Target: UDP-glucose 6-dehydrogenase from Bacteroidota, possibly a single domain of it.

Target sequence: MEATENVNISQKVILVSEIEKYFEGNLEGKTIAMWGLAFKANTDDIREASSLDNINLLLQKGAKIVAYDLIAEENVRKLLGDKISYAKTMYDALEKADALFIATEWPEFKNPNFEMMAKKMNNKAIFDGRNMYPLEVPEQNGFYYKSIGRKTIQ

Starting binder, a nanobody, numbered sequentially along the chain: EVQLVESGGGLVQAGGSLRLSCAASGFISSLRITYWYRQAPGKEREWVAAISRKGSITYADSVKGRFTISRDNSKNTVYLQMNSLKPEDTAVYYCNVLELLNYVIYDEYWGQGTQVTVSS

Modelled complex:
């Protein structure tokens, strides 16, 4: 059933389309920070769009990517090389980033320093593929926050 | 097959110290990040510290400056040195090891936990 697979693919990368919408259809030259590159083995979750699929789509749309991950960076470097940049810390990834895309639910990402994030980023915008936060948390910190299946915080 | 055994828990007075160990049996060759978590009665499990194979270390704010995570690669063991212990540190402490199965796919292994009780 081709239509069912097309819907599943669209849902797996829906946040890339939301990022593109946030920038009014123009990702050329935007820097997207990614927190997380790995995902847990459990293959039936539709939220399981791999960070690689999202990276490839963002690159195709002209974005630059700076990624942070503790576990998968070395393997992703072997695969993608210098097509993206790699940050040493989660906050180094945010330096002058135009938006943050959260792809993996690492415990380090659950209680970040939102003041430091706002200071480093060009825009206070988070696209959260893992629903890491109660909606009031990014709202109280003044962040645009798009997550999966929940209302957008503007 | 990987099996994780925590040890070093016990009863200690406030202000005291304990050293927890997480020993892995078998060989973890693809990824070597270890988390320590803890869970107090009636509370959600919370992350405490992390150490990667290459020595990158992070701590939760609540333990920073008091706890030190380290590893001994020759023994395939990760340690949590806990100093200046407080009654609020009372919990079952778990080690959690992540292993890469493929380039970006990981699985995780958990120990059974070791009890730490800090009396006032």
């Amino acid at each position: 059933m081709e239509a069912t697979e097309n819907v599943n693919i669209s849902q797996k990368v829906i946040l890339v389309s939301e990022i593109e919408k946030y920038f009014e259809g123009n990702l050329e030259g935007k820097t997207i920070a990614m927190w997380g590159l790995a995902f847990k083995a459990n293959t039936d979750d539709i939220r399981e769009a791999s960070s690689l699929d999202n990276i490839n789509l963002l690159l195709q749309k002209g974005a630059k990517i700076v990624a942070y991950d503790l576990i998968a960076e070395e393997n992703v470097r072997k695969l993608l090389g210098d097509k993206i940049s790699y940050a040493k810390t989660m906050y180094d990834a945010l330096e002058k980033a135009d938006a943050l895309f959260i792809a993996t639910e690492w415990p380090e990402f659950k209680n970040p320093n939102f003041e430091m994030m706002a200071k480093k980023m060009n825009n206070k915008a988070i696209f959260d593929g893992r629903n890491m936060y109660p909606l009031e948390v990014p709202e109280q910190n003044g962040f645009y926050y798009k997550s999966i299946g929940r209302k957008t915080i503007q | 097959e990987v099996q994780l055994v925590e040890s070093g828990g016990g009863l200690v007075q406030a202000g005291g110290s304990l050293r927890l160990s997480c020993a892995a049996s078998g060989f973890i060759s693809s990824l070597r990040i270890t988390y320590w978590y803890r869970q107090a009665p009636g509370k959600e499990r919370e992350w405490v510290a992390a150490i990667s194979r290459k020595g990158s270390i992070t701590y939760a704010d609540s333990v920073k400056g008091r706890f030190t995570i380290s590893r001994d690669n020759s023994k395939n063991t990760v340690y949590l040195q806990m100093n200046s212990l407080k009654p609020e540190d009372t919990a079952v402490y778990y080690c959690n090891v992540l292993e890469l199965l493929n380039y970006v796919i990981y699985d995780e292994y958990w120990g059974q936990g070791t009890q730490v009780t800090v009396s006032s």

Nothing here was measured at the bench: the structures and the effects of each substitution alike are computed by a structure prediction model.

## Trial 1: Y to W at position 35, V to I at position 104

Following Y to W at position 35 and V to I at position 104, this binder is predicted to bind the target far less tightly than the starting design, which stays the running best. In that design, Y35 in CDR1 packs against the target's P107 and hydrogen-bonds to its E108. V104 in CDR3 packs against the target's F39 and L52, while its backbone pairs with that of F39. The model finds no reliable placement for the changed binder, so the new contacts can't be read. Tryptophan is bulkier than tyrosine and lacks its hydroxyl, which may suit the P107 and E108 site poorly, but the trial doesn't separate the two substitutions.

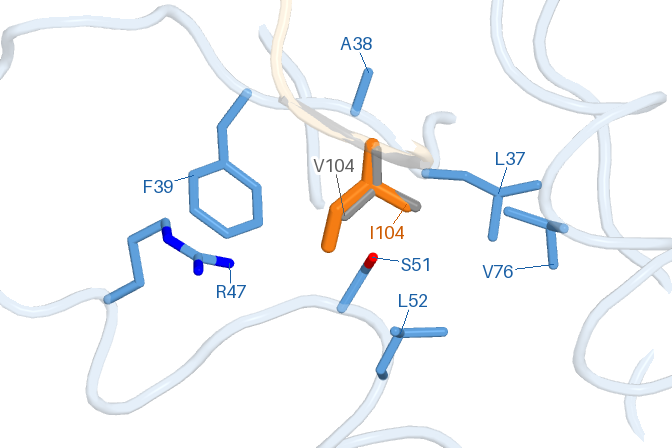
V to I at position 104, with the old side chain in gray, the new one in orange and the target's F39, L52 and V76 among the residues in blue. These views use one predicted model apiece and draw its polar contacts as dashes; some don't hold up in repeat predictions, and the text doesn't count them.

## Trial 2: L to G at position 31, V to G at position 104

Per the run, L to G at position 31 together with V to G at position 104 appears to compromise predicted binding, and the starting design remains the running best. L31, in CDR1, rests on the target's I71, and V104 covers the target's F39 and L52. Glycine has no side chain to offer at either place. The likely reason is this loss of hydrophobic surface, though the modelled pose is too uncertain to show what replaces it, and the cost can't be divided between the positions.

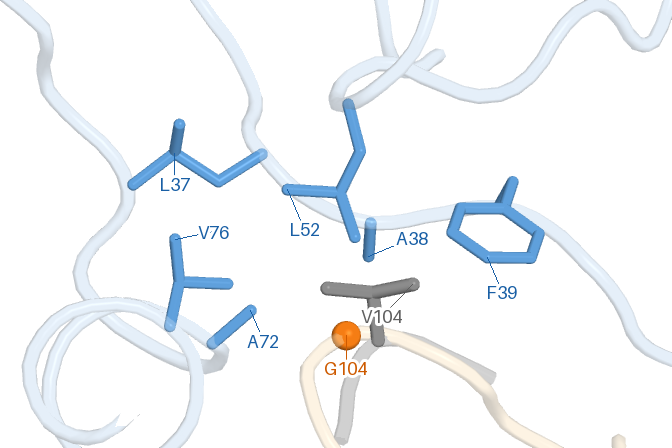
V to G at position 104, shown beside the target's F39, L52, A72 and V76.

## Trial 3: Y to F at position 106

Scoring of Y to F at position 106 against the target places it below the running best in predicted binding, so Y106 is kept. This CDR3 residue sits among the target's A38, F39, K40, I71 and W106, and its backbone pairs with the target's F39 and A41. Phenylalanine keeps the aromatic ring and loses only the hydroxyl, so the polarity of that group probably matters. The contacts don't show how: no side-chain hydrogen bond is listed for Y106, and the new pose is not dependable.

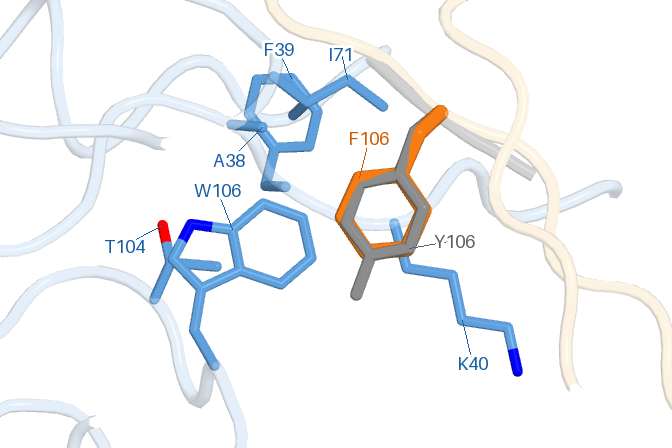
Y to F at position 106, with the target's F39, K40, I71 and W106 around it.

## Trial 4: S to H at position 56, L to F at position 100

Following S to H at position 56 and L to F at position 100, this binder is predicted to bind the target less tightly, and the starting design is still the running best. S56, in CDR2, makes only slight contact with the target's L70. L100, in CDR3, packs against the target's I71. Phenylalanine is larger than leucine and may fit less easily beside I71, but histidine at position 56 could equally be responsible. With no trustworthy placement of the changed binder, the contacts leave this open.

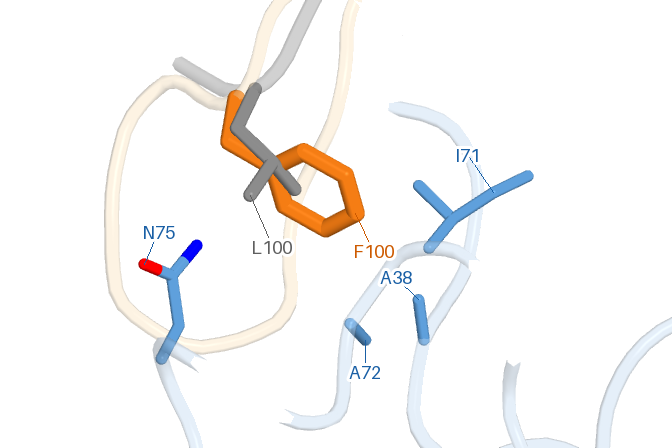
L to F at position 100, shown with the target's A38, I71, A72 and N75.

## Trial 5: T to I at position 58

Per the run, T to I at position 58 appears to boost predicted binding, and I58 is carried forward in the new running best. T58, in CDR2, merely grazes the target's E108. I58 packs against both E108 and the target's L70, and elsewhere the binder's Y37 comes to pack on the target's P107. A larger, fully hydrophobic side chain suits a neighbor like L70, which is the probable source of the improvement.

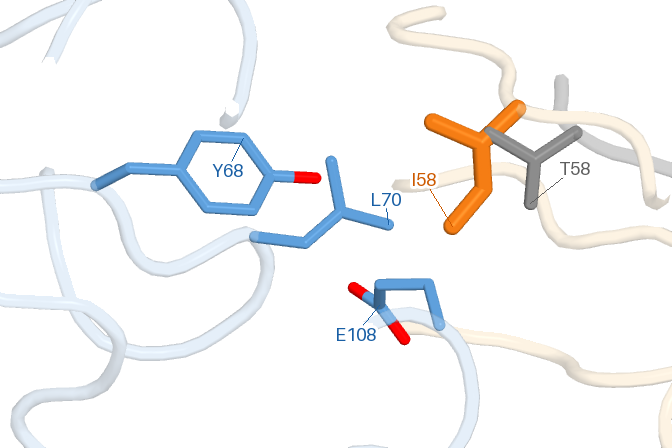
T to I at position 58, with the target's Y68, L70 and E108.

## Trial 6: Y to W at position 103, Y to R at position 106

Scoring of Y to W at position 103 with Y to R at position 106 places the binder about level with the running best in predicted binding, and neither substitution is kept. Y103, in CDR3, packs on the target's N75 and L79. W103 reaches the target's L52, V76 and L79, and its backbone pairs with F39. R106, by contrast, gives up everything Y106 held on the target, with no stable contact in return.

The rest of the binder shifts too. I33 and Y35 now meet the target's W106, and S56 packs on L70, while R32 and L98 leave I71 and V104 loses its backbone pairing with F39. The new contacts may offset the lost ones, so this result doesn't show that arginine alone is harmless at position 106.

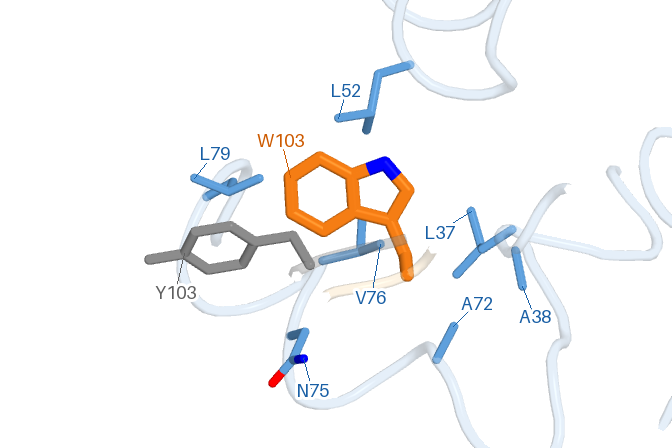
Y to W at position 103, with the target's L52, N75, V76 and L79.

## Trial 7: R to Q at position 32

Following R to Q at position 32, this binder is predicted to bind the target about as tightly as the running best, which is left unchanged. R32, in CDR1, packs on the target's I71 and forms a salt bridge with its E74. Q32 is uncharged and keeps no lasting contact with the target. Elsewhere, V104 gains packing on the target's L37 and Y103 loses its packing on N75. The positive charge at position 32 therefore seems dispensable in the model, even though it has an acidic partner.

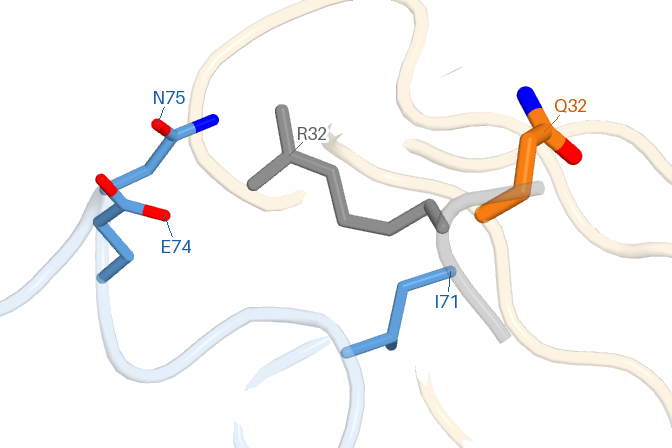
R to Q at position 32, with the target's I71, E74 and N75.

## Trial 8: V to G at position 104, I to G at position 105

Per the run, V to G at position 104 combined with I to G at position 105 appears to compromise predicted binding, and the running best stands. G104 keeps the backbone pairing with the target's F39 but loses the packing on F39 and L52. G105 has little left of the packing that I105 makes on F39 and A41. Y35 picks up I71 and L100 picks up A72, while R32 loses I71, I33 loses L70 and Y103 loses N75. The missing hydrophobic side chains are the likely cause, suggesting that backbone pairing alone isn't enough here. The share of each position is unknown.

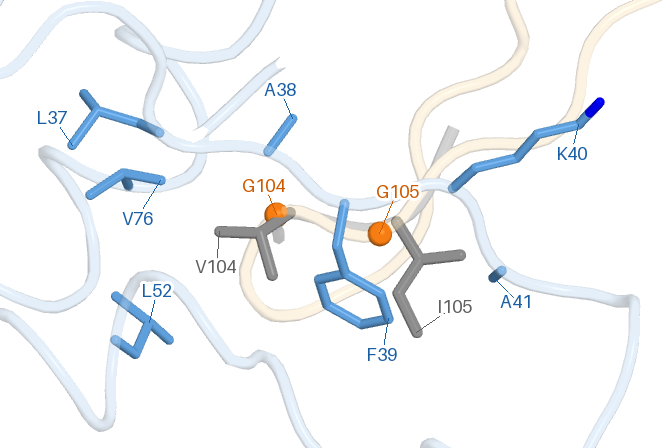
V to G at position 104 and I to G at position 105, with the target's F39, A41 and L52.

## Trial 9: L to G at position 98, Y to D at position 103

Scoring of L to G at position 98 with Y to D at position 103 places the binder far below the running best in predicted binding, and both original residues stay. L98, in CDR3, packs on the target's I71 and W106, and Y103 packs on N75 and L79. Glycine removes the first side chain, and aspartate puts a negative charge near the hydrophobic L79. Either change could plausibly hurt. The model doesn't commit to a pose, so their effects can't be told apart.

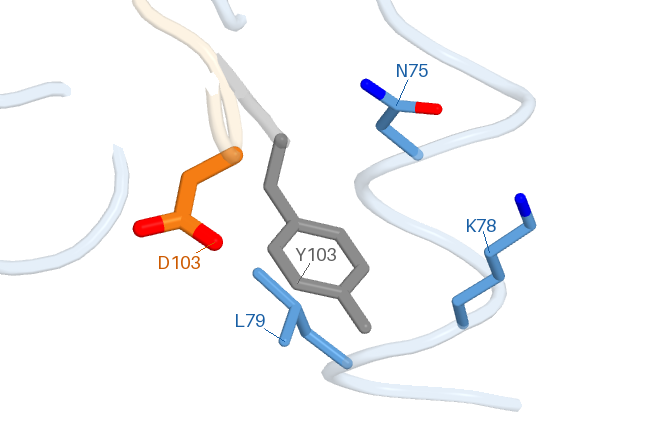
Y to D at position 103, with the target's N75, K78 and L79.

## Trial 10: S to H at position 52, V to A at position 104

Following S to H at position 52 and V to A at position 104, this binder is predicted to bind the target less tightly, and the running best is unchanged. H52, in CDR2, keeps the packing that S52 has on the target's L70 and adds a side-chain hydrogen bond to that residue's backbone. A104 retains the backbone pairing with F39 but no longer packs on F39 or L52. The smaller side chain at position 104 is the more likely cost, since the contacts at position 52 don't shrink, but the trial doesn't isolate it.

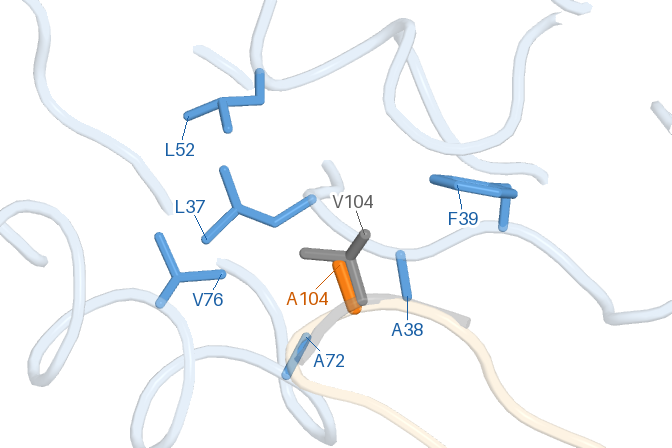
V to A at position 104, with the target's L37, F39, L52 and V76.

## Trial 11: S to R at position 56, Y to L at position 103

Per the run, S to R at position 56 with Y to L at position 103 appears to boost predicted binding, and both substitutions enter the new running best. Where S56 barely reaches the target's L70, R56 packs on it, forms a salt bridge with the target's E73 and hydrogen-bonds through its side chain to the backbone of K88. L103 keeps the packing on L79, exchanges packing on N75 for packing on L52, and makes a hydrogen bond from its own backbone to N75. Arginine's positive charge suits acidic E73, and leucine suits the hydrophobic pair L52 and L79. How much each contributes is not resolved.

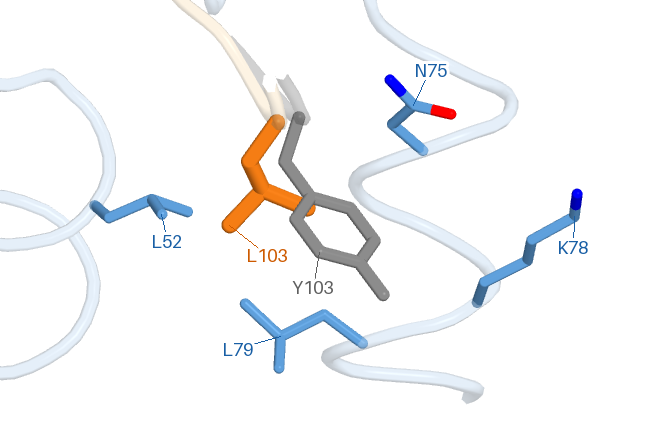
Y to L at position 103, with the target's L52, N75, K78 and L79.

## Trial 12: K to R at position 54

Scoring of K to R at position 54 places the binder about level with the running best in predicted binding, and K54 is retained. K54, in CDR2, forms a salt bridge with the target's E74, and R54 forms the same one. The positive charge is preserved, which probably explains why so little changes.

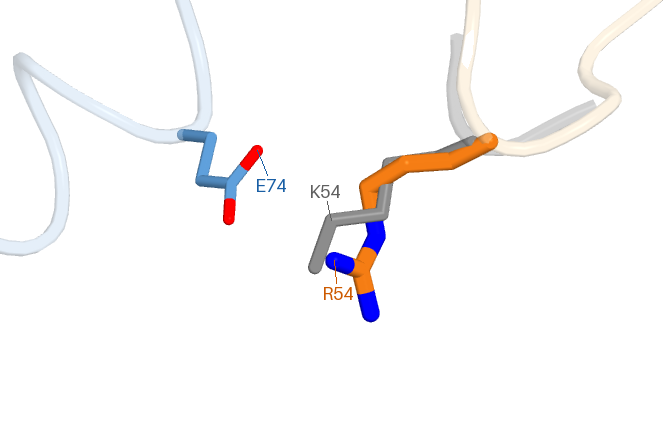
K to R at position 54, facing the target's E74.

## Trial 13: I to V at position 105

Following I to V at position 105, this binder is predicted to bind the target about as tightly as the running best, which keeps I105. The isoleucine packs on the target's F39 and A41, whereas the slightly smaller valine holds only A41. Valine is still hydrophobic, and that may be sufficient at this CDR3 position.

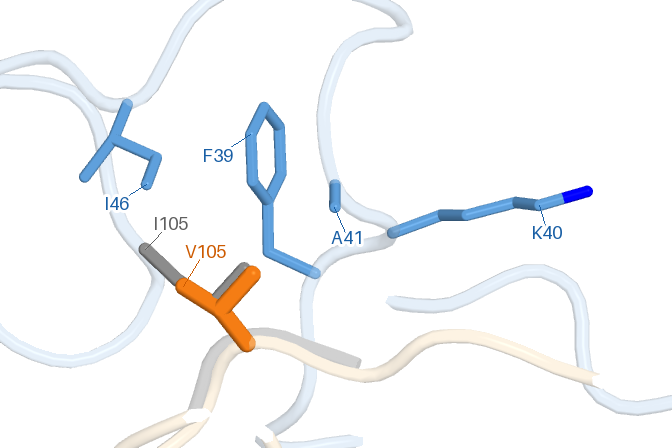
I to V at position 105, with the target's F39, K40, A41 and I46.

## Trial 14: I to M at position 58

Per the run, I to M at position 58 appears to compromise predicted binding, so I58 remains in the running best. I58 packs on the target's L70 and E108, while M58 stays on E108 and lets go of L70. Losing that hydrophobic neighbor is the likely reason. Methionine is hydrophobic as well, but its longer, more flexible chain doesn't replace the contact in the model.

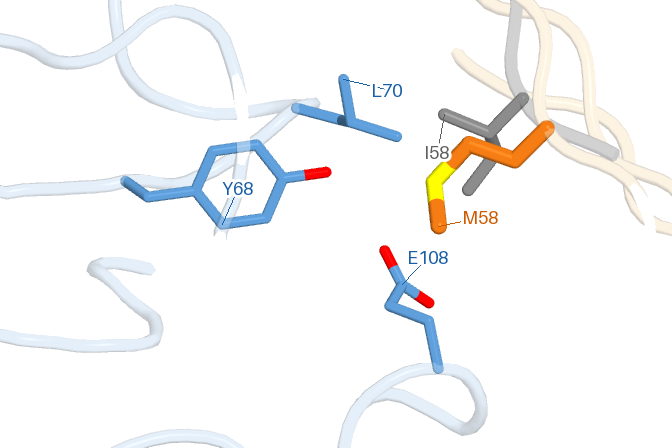
I to M at position 58, with the target's Y68, L70 and E108.

## Trial 15: L to V at position 98, V to I at position 104

Scoring of L to V at position 98 with V to I at position 104 places the binder above the running best in predicted binding, and both substitutions are carried forward. V98 still packs on the target's W106 but not on I71. I104 keeps the backbone pairing with F39 and the packing on F39 and L52. Elsewhere, R32 loses its salt bridge with E74. The contacts don't account for the predicted improvement. Isoleucine's extra hydrophobic bulk at position 104 may help, but the pair was not tested separately.

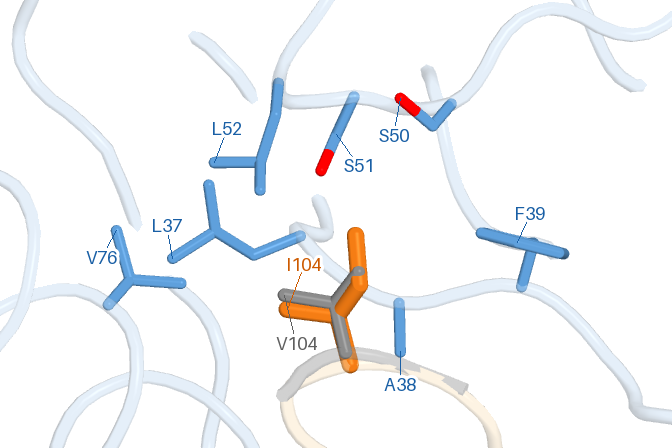
V to I at position 104, with the target's F39, S50, L52 and V76.

## Trial 16: I to L at position 33

Following I to L at position 33, this binder is predicted to bind the target more tightly, and L33 joins the running best. I33, in CDR1, packs on the target's L70 and I71, and L33 does the same. The two side chains are equal in size and differ only in shape, so the local contacts don't explain the change. Elsewhere, R56 gains a side-chain hydrogen bond to the backbone of the target's D69, which may contribute.

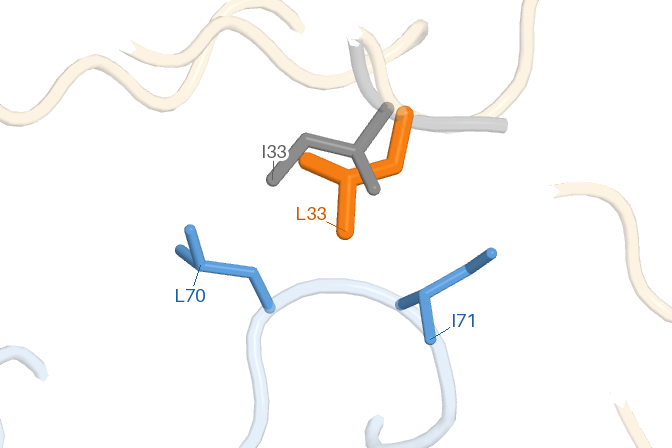
I to L at position 33, with the target's L70 and I71.

## Trial 17: I to Y at position 104

Per the run, I to Y at position 104 appears to compromise predicted binding, and I104 is kept. I104 packs on the target's L52 and pairs with F39 through its backbone. Y104 packs on F39 and S50 instead, without the backbone pairing or the hold on L52. R32 and V98 also lose their packing on I71. Tyrosine is probably too large and too polar for the place isoleucine occupies beside L52.

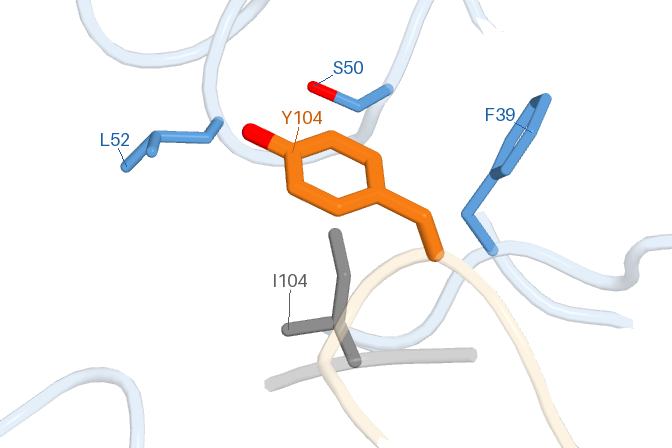
I to Y at position 104, with the old binder laid onto the new pose and the target's F39, S50 and L52 drawn.

## Trial 18: V to K at position 98

Scoring of V to K at position 98 places the binder about level with the running best in predicted binding, and V98 is retained. V98 packs on the target's I71 and W106. K98 keeps W106 and loses I71, while I104 gains packing on the target's A72. The remaining contact with W106 and the new one at A72 may offset the loss.

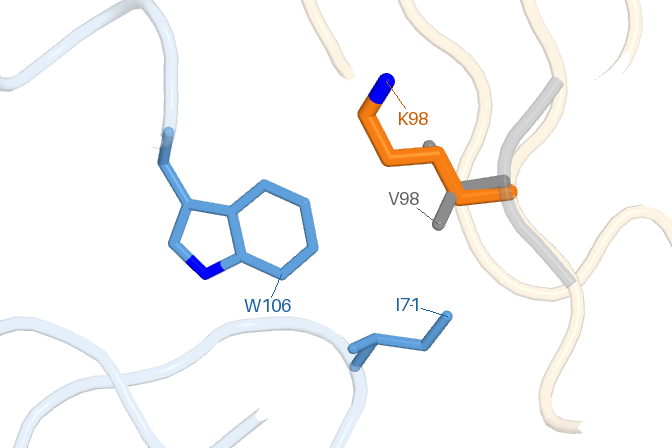
V to K at position 98, with the target's I71 and W106.

## The overall best

The best design overall is the one from trial 16, carrying L33, R56, I58, V98, L103 and I104. Its predicted binding is far better than that of the starting design, and the model is confident of its interface.

Final binder: EVQLVESGGGLVQAGGSLRLSCAASGFISSLRLTYWYRQAPGKEREWVAAISRKGRIIYADSVKGRFTISRDNSKNTVYLQMNSLKPEDTAVYYCNVVELLNLIIYDEYWGQGTQVTVSS

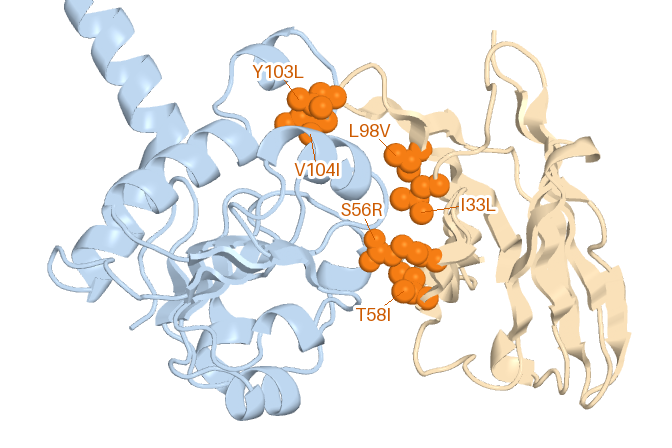
The whole final complex, with the target in pale blue, the binder in pale orange and the side chains that differ from the start as orange spheres.

## What this target wants from a binder

The predictions favor a hydrophobic side chain at position 104, beside the target's L52. Valine serves and isoleucine may be better, while tyrosine is predicted to cost binding. Glycine and alanine appear only in weaker trials, always alongside another substitution. At position 105, isoleucine and valine are nearly interchangeable, and glycine is doubtful.

Position 58 favors isoleucine, which covers the target's L70 better than threonine or methionine. Leucine at position 33 is predicted to improve on isoleucine against L70 and I71, for reasons the contacts leave unclear.

Positive charge suits the target's acidic stretch. Arginine at position 56 meets E73, and lysine or arginine at position 54 meets E74. The charge at position 32 seems optional.

At position 103, the predictions favor leucine near L52 and L79, although it was tried only with R56. Aspartate there belongs to a much weaker pair. Position 98 is tolerant, accepting valine or lysine, but glycine is a risk.

Tyrosine is the safer choice at position 106, where losing the hydroxyl alone is predicted to hurt. It is also the safer choice at position 35, beside P107 and E108, though tryptophan was tried there only in a pair. W47, L100 and E108 of the binder also touch the target in the final model. Of these, only L100 was varied, in a weaker pair, so the predictions give little reason to disturb them.